The target is the pEK499-p136 HEPN domain-containing protein from Hyphomicrobiales, or possibly a single domain of it. The binding site is a largely hydrophobic helical surface with charged residues at its edges, together with an adjoining loop.

Target sequence: MGSPRQFSREIPKRANRLIKELYDNLPESEDRPFKLKATFLLSAATSIISVPYERSAKNKEHLGDEDHAESIRQATQSAKPISGSSFYSGTWRYYRLDKGQGFPQLATEGFPTAVLEGLQGEDAIDNARAMSCRLFFSNLRNALSHGSVFYLDSDGNSGEDIQVNRFGFVSTDLDKRRKVIGLHIQTVTMAEFRGFLTEWVNWLTNLGNTSSQG

The binder is a 64-residue minibinder that meets this site mainly through its first and third helices.

Starting sequence: MSDEDNRKAKQILIKAAEKIEASGGRADQARALIDALERAPDSSDALAELIPRLVNLYVVALYS

Structure prediction before any mutation:
């Protein structure tokens, strides 16, 4: 049933090829340094992350990705730590801002001191490694889908004239009643995010090589 | 200086859209994107607004 033209793998593979062919050649202009390349990378990332994530849902079994869909669901929905996954790469940082600490106006004021300090320590790296696969991927997919991605300098500051070094992916933390109880904030450098996307696409591509063996 | 970098970026994006047009599967949409890129101001904001269209066309045109 799975063919070499399955969208869950072909679209991410093609988007990653576009990154390889064009990203290094795009210049940054003086009026908005680094944002053109950052926007390009995020646009490609949306295809790379969201397509296999959405098409692997159980209610999409009619799309013909069934054998790969289960593997993709396990990779993206598991409660296991993300750092155990073979495609996990780069130095990610994670901080959960509790609602009781106050909710920042991130779009206008950037990350508050508590978030910046939380993201700068060695605990942030270990906390990112310990994110479940489910949390890691749902935060990425939600941030990309909702436009909650922040361009940051190397210190985690945002602004119109920064030199973009990192992405900040932000999503809401919800309780069982879907009330907001906090924010999930994960960061990674732009270069390491590019590397992660490559490792994820390689993993997707290799599913076809092993799917018949179980 | 920044105009030159933006003009170089525009040409890179136009060449990518021309490859999509030549593939045939989405030639009308690729031509429309080329036209939009040619009319766009030479600024990184204007070019960045068109990048999602380019990425989408590139990945969907490769279905065939």
């Amino acid at each position: 049933m799975g063919s070499p033209r399955q969208f869950s793998r072909e679209i991410p593979k093609r988007a990653n090829r576009l990154i390889k062919e064009l990203y290094d050649n795009l210049p940054e202009s003086e009026d908005r340094p680094f944002k053109l390349k950052a926007t390009f990378l995020l646009s490609a990332a949306t295809s790379i992350i969201s397509v296999p994530y959405e098409r692997s849902a159980k209610n999409k079994e009619h799309l013909g990705d069934e054998d790969h869909a289960e593997s993709i669901r396990q990779a993206t929905q598991s409660a296991k730590p993300i750092s155990g996954s073979s495609f996990y790469s780069g130095t990610w940082r994670y901080y959960r801002l509790d609602k009781g600490q106050g909710f920042p106006q991130l779009a206008t004021e950037g990350f508050p001191t508590a978030v910046l300090e939380g993201l700068q320590g060695e605990d942030a790296i270990d906390n990112a490694r310990a994110m479940s696969c489910r949390l890691f991927f749902s935060n990425l997919r939600n941030a990309l889908s909702h436009g909650s991605v922040f361009y940051l300098d190397s210190d985690g500051n945002s602004g119109e004239d920064i030199q973009v070094n990192r992405f900040g992916f932000v999503s809401t933390d919800l309780d069982k009643r879907r009330k907001v109880i906090g924010l999930h904030i994960q960061t990674v450098t732009m270069a390491e995010f590019r590397g992660f996307l490559t490792e994820w696409v390689n993993w997707l591509t290799n599913l076809g090589n092993t799917s018949s063996q179980g | 200086m920044s105009d030159e970098d933006n003009r170089k970026a525009k040409q890179i994006l136009i060449k990518a859209a021309e490859k999509i047009e030549a593939s045939g599967g989405r030639a009308d949409q690729a031509r429309a994107l080329i036209d939009a890129l040619e009319r766009a101001p030479d600024s990184s904001d204007a070019l960045a607004e068109l990048i999602p269209r380019l990425v989408n066309l590139y990945v969907v045109a490769l279905y065939s």

All structures and binding effects described here are computed predictions, not experimental measurements. Each round makes one or more substitutions in the parent, the best binder design up to that point.

## Round 1: L62H

Binder L62, in the loop after helix 3, rests against target R14. What does histidine do here?

Result: Predicted affinity increases, and L62H is carried forward. H62 keeps the contact, and backbone hydrogen bonds now link binder H62 and V59 to target R14. A polar neighbour may suit the arginine better than leucine does.

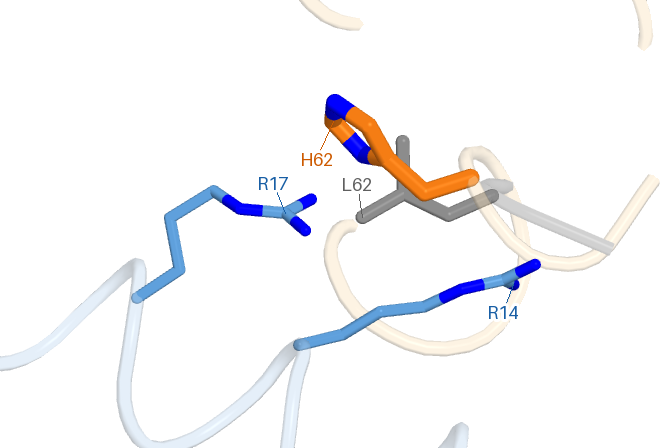
L62H beside target R14 and R17, with the old side chain in gray, the new one in orange and target residues in blue. Here and below, any dashes link polar atoms that lie close in one sampled model; the discussion ignores those that don't recur across predictions.

## Round 2: D5Y

In helix 1, binder D5 touches P27 of the target loop. How does a tyrosine compare?

Result: The modelled interaction gets weaker, so D5 stays. Y5 hydrogen-bonds to the backbone of target P27 and also reaches E28 and S29, but binder I12 loses target N25. The bulky ring may shift helix 1 along the loop.

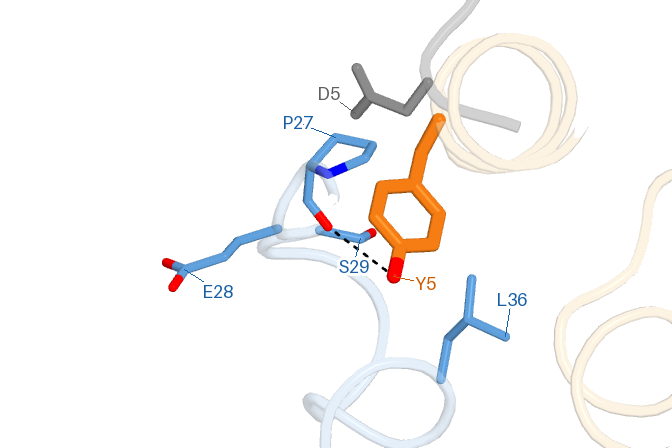
D5Y with target P27, E28, S29 and L36.

## Round 3: Y58L

Binder Y58, in helix 3, lies against target R14 and L18 and hydrogen-bonds to E21. What follows if it becomes leucine?

Result: Predicted affinity decreases sharply, and the parent stands. L58 touches only target L18, while binder V55 and V59 lose their packing against target L18 and R14, respectively. Tyrosine's ring and hydroxyl probably help seat this whole stretch.

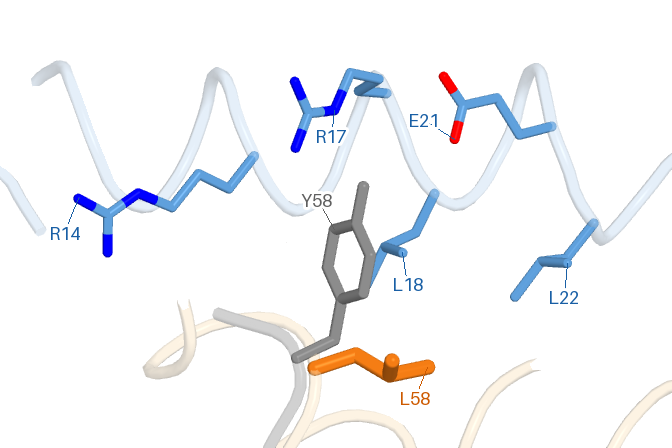
Y58L among target R14, R17, L18, E21 and L22.

## Round 4: D5T+V55A

Binder D5 contacts target P27, and V55 in helix 3 nestles against target L18, F40 and S43. How does D5T+V55A fare?

Result: By the model, the variant is far less likely to bind, and it is dropped. T5 still meets target P27, but A55 keeps only S43. Binder I12 and V59 also lose packing against target N25 and R14. Lost hydrophobic contact at position 55 is the likeliest cause, though the substitutions are not tested separately.

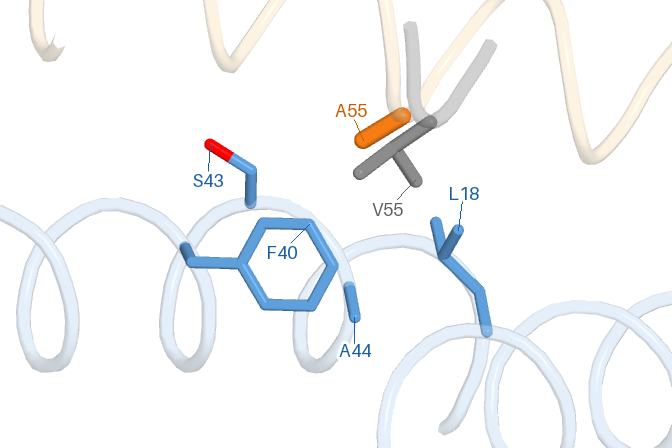
V55A with target L18, F40, S43 and A44.

## Round 5: A9V+A48L

Binder A9 in helix 1 touches target P27, and A48 in helix 3 touches target T39. What happens when both grow, as A9V+A48L?

Result: The modelled interaction gets much weaker, and both alanines stay. The binder cannot be placed reliably on the target. Crowding at either position, or both, is plausible.

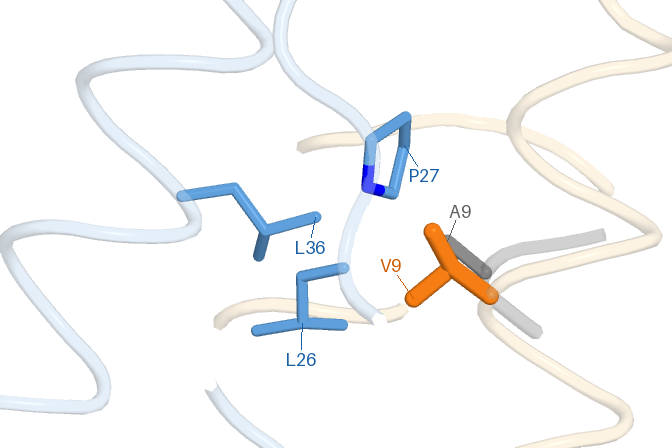
A9V near target L26, P27 and L36.

## Round 6: I51Q

From helix 3, binder I51 contacts target L36, T39 and F40. What is the effect of glutamine?

Result: There is a large decrease in predicted affinity, so I51 remains. Q51 hydrogen-bonds to target T39 and the backbone of L36 and F40, and binder D5 and L47 pick up target F34 and L36. The new bonds probably fail to repay the cost of burying a polar amide.

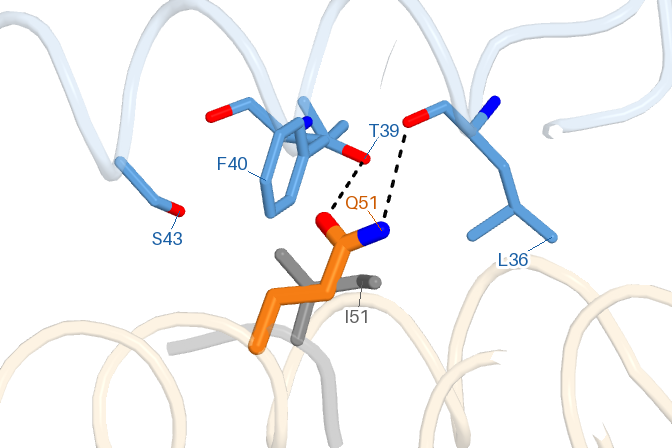
I51Q facing target L36, T39, F40 and S43.

## Round 7: A9I

The methyl group of binder A9 meets target P27. How does isoleucine fare as a lone substitution?

Result: This design is much less likely to bind, by the model, and is discarded. No dependable bound arrangement emerges. Consistent with round 5, helix 1 may pass too close to the target loop to admit a branched side chain here.

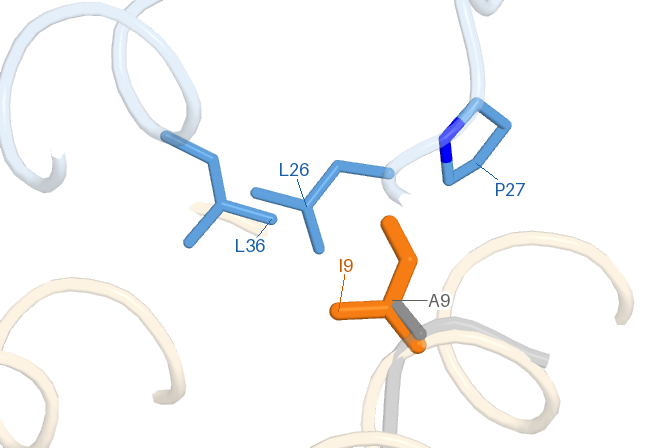
A9I next to target L26, P27 and L36.

## Round 8: Y58V

Binder Y58 spans target R14, L18 and E21. What does valine do in its place?

Result: The modelled interaction becomes far weaker, with no trustworthy complex to inspect, and Y58 is kept. Valine presumably cannot cover the same surface, and its side chain offers no hydrogen bond to target E21.

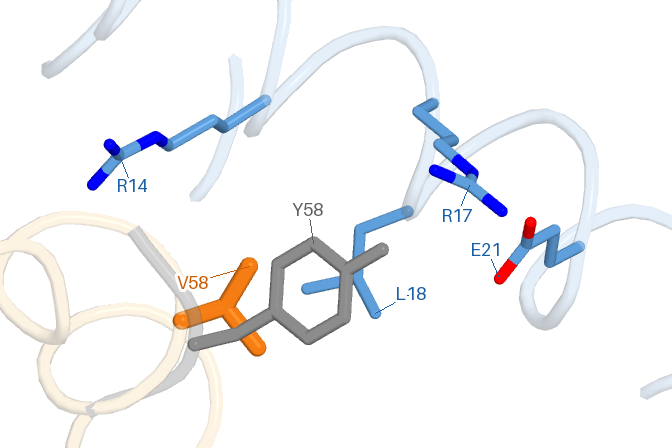
Y58V with target R14, R17, L18 and E21.

## Round 9: I51L

Binder I51 sits against target L36, T39 and F40. What comes of swapping it for its isomer, leucine?

Result: Predicted affinity decreases greatly, leaving the parent unchanged. L51 touches the same residues, and binder L47 and Y63 gain target L36 and E10, while binder V59 loses its backbone hydrogen bond to target R14. These contacts hardly explain so large an effect, but isoleucine's exact shape may matter.

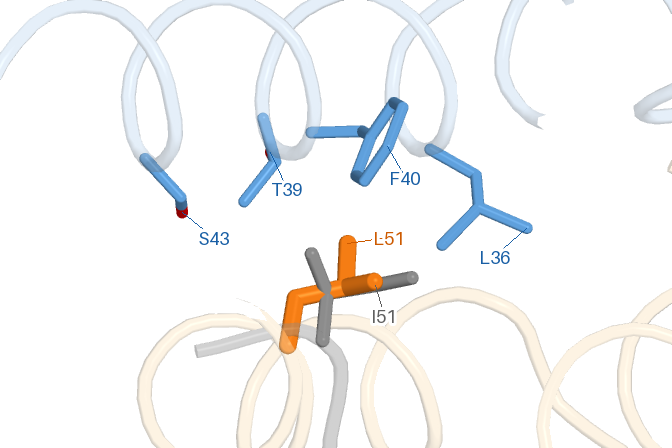
I51L against target L36, T39, F40 and S43.

## Round 10: Y58M+A61E

Binder Y58 engages target R14, L18 and E21, whereas A61, further along helix 3, only grazes R14. How does Y58M+A61E compare with the parent?

Result: The model finds it far less likely to bind and gives no reliable placement, so neither substitution is kept. Losing tyrosine could account for this, as in rounds 3 and 8, but the part played by A61E is unknown.

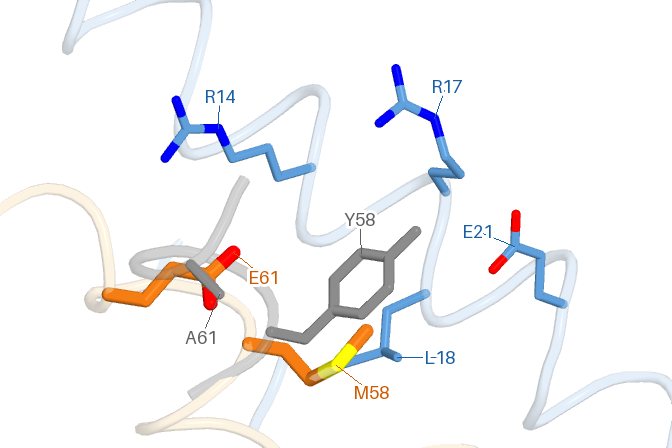
Y58M+A61E beside target R14, R17, L18 and E21.

## Round 11: S44A+A48D

Early in helix 3, binder S44 brushes target L36 and A48 rests on target T39. What does S44A+A48D bring?

Result: The modelled interaction gets markedly weaker, and the pair is dropped. Yet D48 forms a salt bridge with target K35 and a hydrogen bond to T39, and binder A44, L47 and D48 all contact target L36. These gains do not explain the outcome; partly burying the aspartate's charge is one possible cost.

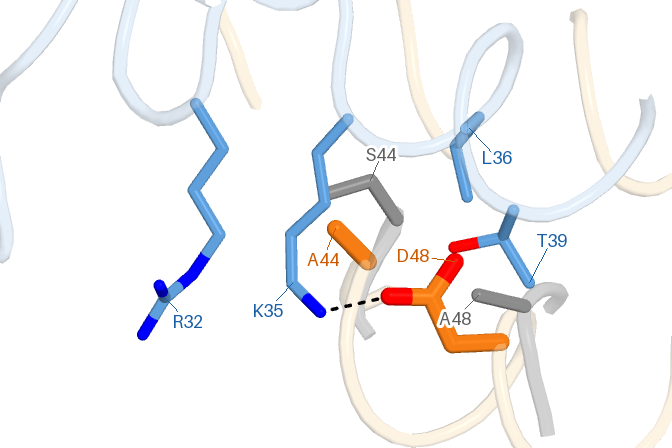
S44A+A48D with target R32, K35, L36 and T39.

## Round 12: V59D

Binder V59, in helix 3, fits against target I11, R14 and A15, with a backbone hydrogen bond to R14. What if it becomes aspartate?

Result: Predicted affinity decreases steeply, and V59 stays. The bound arrangement is uncertain. Despite the nearby arginine, a charge probably sits poorly against nonpolar target I11 and A15.

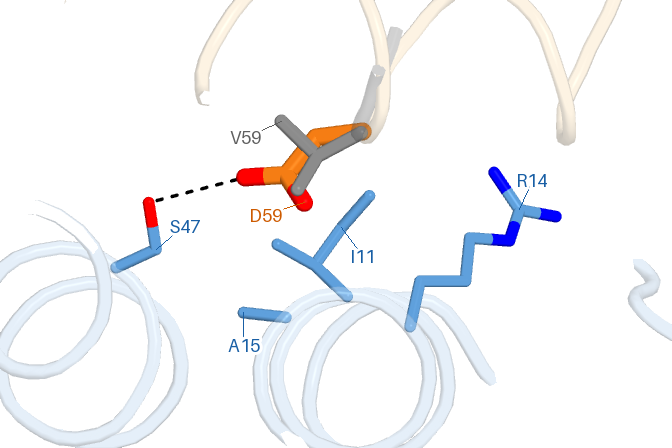
V59D among target I11, R14, A15 and S47.

## Round 13: V55N

Target L18, F40 and S43 surround binder V55. How does asparagine, of similar size, perform?

Result: Binding is much less likely, by the model, so valine is retained. No clear binding mode is found. Together with round 4, this suggests that target L18 and F40 need a nonpolar partner large enough to reach them.

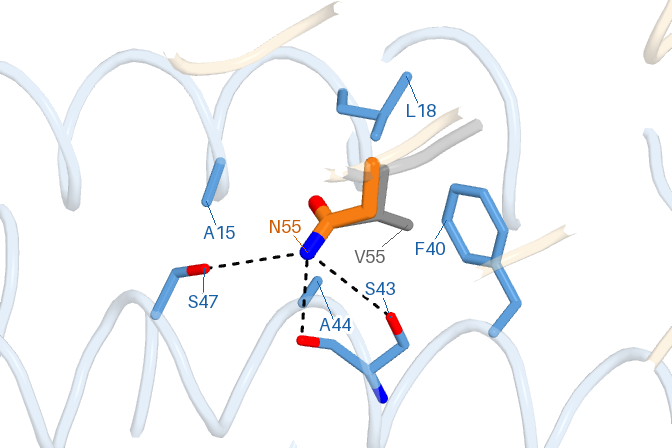
V55N with target A15, L18, F40, S43, A44 and S47.

## Round 14: D5P+H62Y

Binder D5 touches target P27, while H62 lies against target R14 and shares a backbone hydrogen bond with it. What is the effect of D5P+H62Y?

Result: Predicted affinity is essentially unchanged, and the parent is kept. Both new residues preserve the packing, but the hydrogen bond at 62 disappears. Binder S2 and N6 gain hydrogen bonds to target E30 and D31, and binder K8 reaches target P27. Gains and losses may cancel, or both substitutions may be nearly neutral.

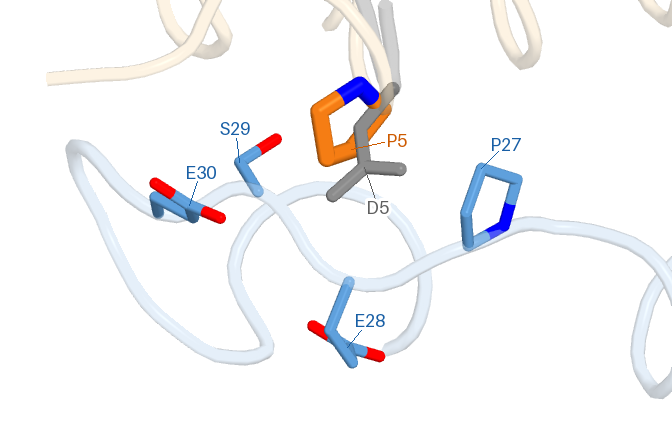
D5P alongside target P27, E28, S29 and E30.

## Round 15: V59F

Binder V59 contacts target I11, R14 and A15. What happens with the larger hydrophobic side chain of phenylalanine?

Result: A far weaker modelled interaction leaves V59 in place. The model cannot settle on a complex. The ring is probably too big, and with round 12 this points to a spot that needs something both compact and nonpolar.

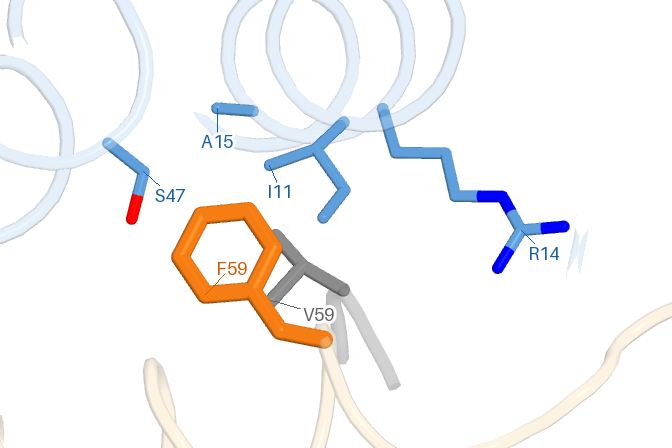
V59F near target I11, R14, A15 and S47.

## Round 16: S43I

Binder S43, early in helix 3, makes no consistent contact with the target. What does isoleucine change, if anything?

Result: The modelled interaction gets stronger, and S43I joins the parent. I43 makes no consistent contact either. Binder M1, I12 and L47 gain target F34, L22 and L36, respectively, while binder D45 loses its salt bridge with target K35 and binder A48 leaves target T39. The benefit seems indirect, perhaps a reseating of the helices toward hydrophobic contacts.

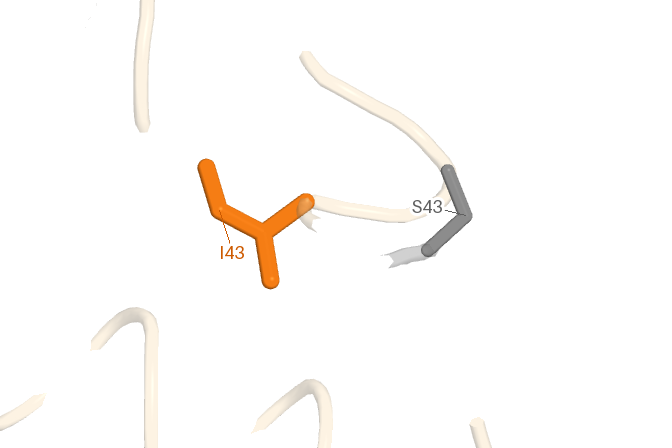
S43I, with the old binder laid onto the new pose and no target residue close enough to draw.

## Round 17: H62D+Y63P

In the current parent's end loop, H62 has a backbone hydrogen bond to target R14, and Y63 leans on the same arginine. How does H62D+Y63P fare?

Result: Predicted affinity increases, and both substitutions are carried forward. D62 forms salt bridges with target R14 and R17, P63 only skims R17, and binder Y58 now lies against R17 too. Charge pairing is a likely reason, although the proline's contribution cannot be separated.

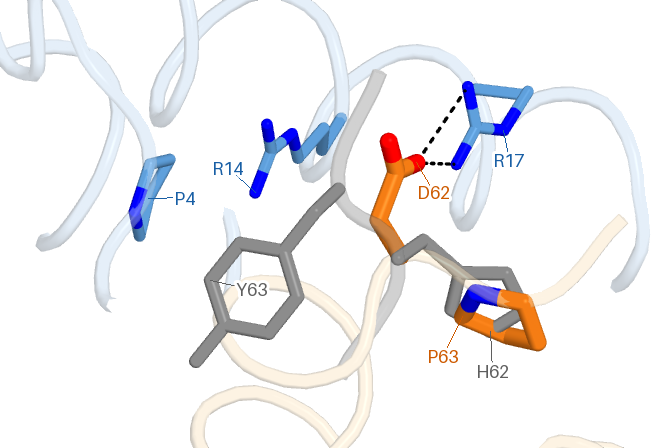
H62D+Y63P with target P4, R14 and R17.

## Round 18: V55N

Binder V55 still meets target L18, F40 and S43. What does asparagine do in this updated parent?

Result: The variant is again far less likely to bind, by the model, and is set aside. It has no reliable placement, suggesting that substitutions elsewhere have not relaxed the need for a nonpolar residue here.

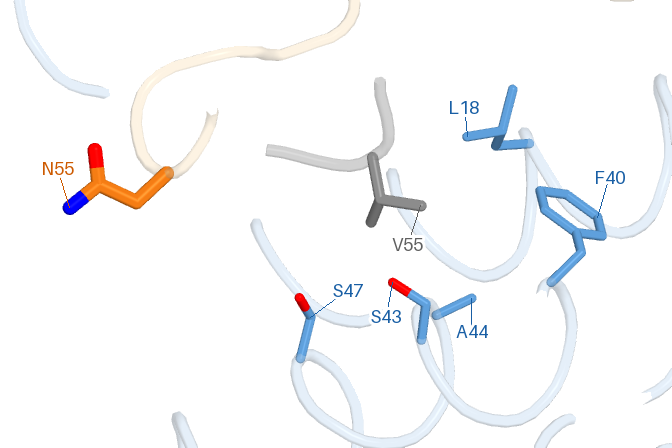
V55N laid onto the earlier design's pose, with target L18, F40, S43, A44 and S47.

## What this target wants

The best design is S43I+L62D+Y63P relative to the start. Its predicted affinity is far higher, and its interface is modelled with confidence.

Final sequence: MSDEDNRKAKQILIKAAEKIEASGGRADQARALIDALERAPDISDALAELIPRLVNLYVVADPS

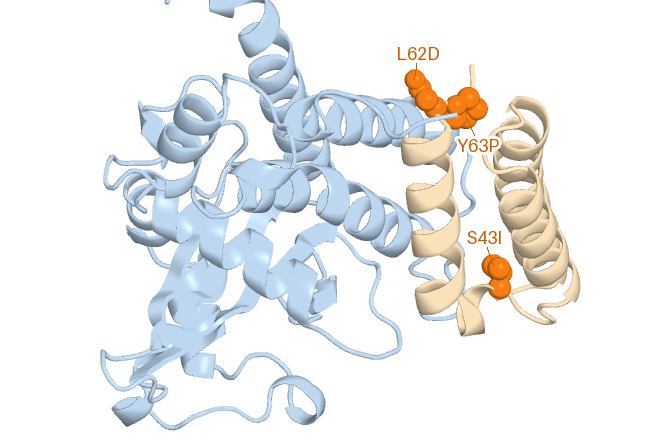
The whole final complex, with the target in pale blue, the binder in pale orange and side chains that differ from the start as orange spheres.

The predictions favor a closely fitted hydrophobic face on binder helix 3: I51 against target F40, V55 against L18, F40 and S43, and V59 against I11, R14 and A15. Binder position 58 does best as tyrosine, which covers target R14, R17 and L18 and hydrogen-bonds to R17 and E21. On helix 1, a small A9 suits target P27, while binder I12 and A16, never varied, cover target L22.

At the edge, the predictions favor aspartate at binder position 62 facing target R14 and R17, tested together with proline at 63. Away from the contact surface, they favor isoleucine at binder position 43. They argue against polar side chains at 51, 55 or 59, extra bulk at 9 or 59, aliphatic replacements for Y58, and even leucine at 51. Added hydrogen bonds or salt bridges do not by themselves ensure a stronger modelled interaction.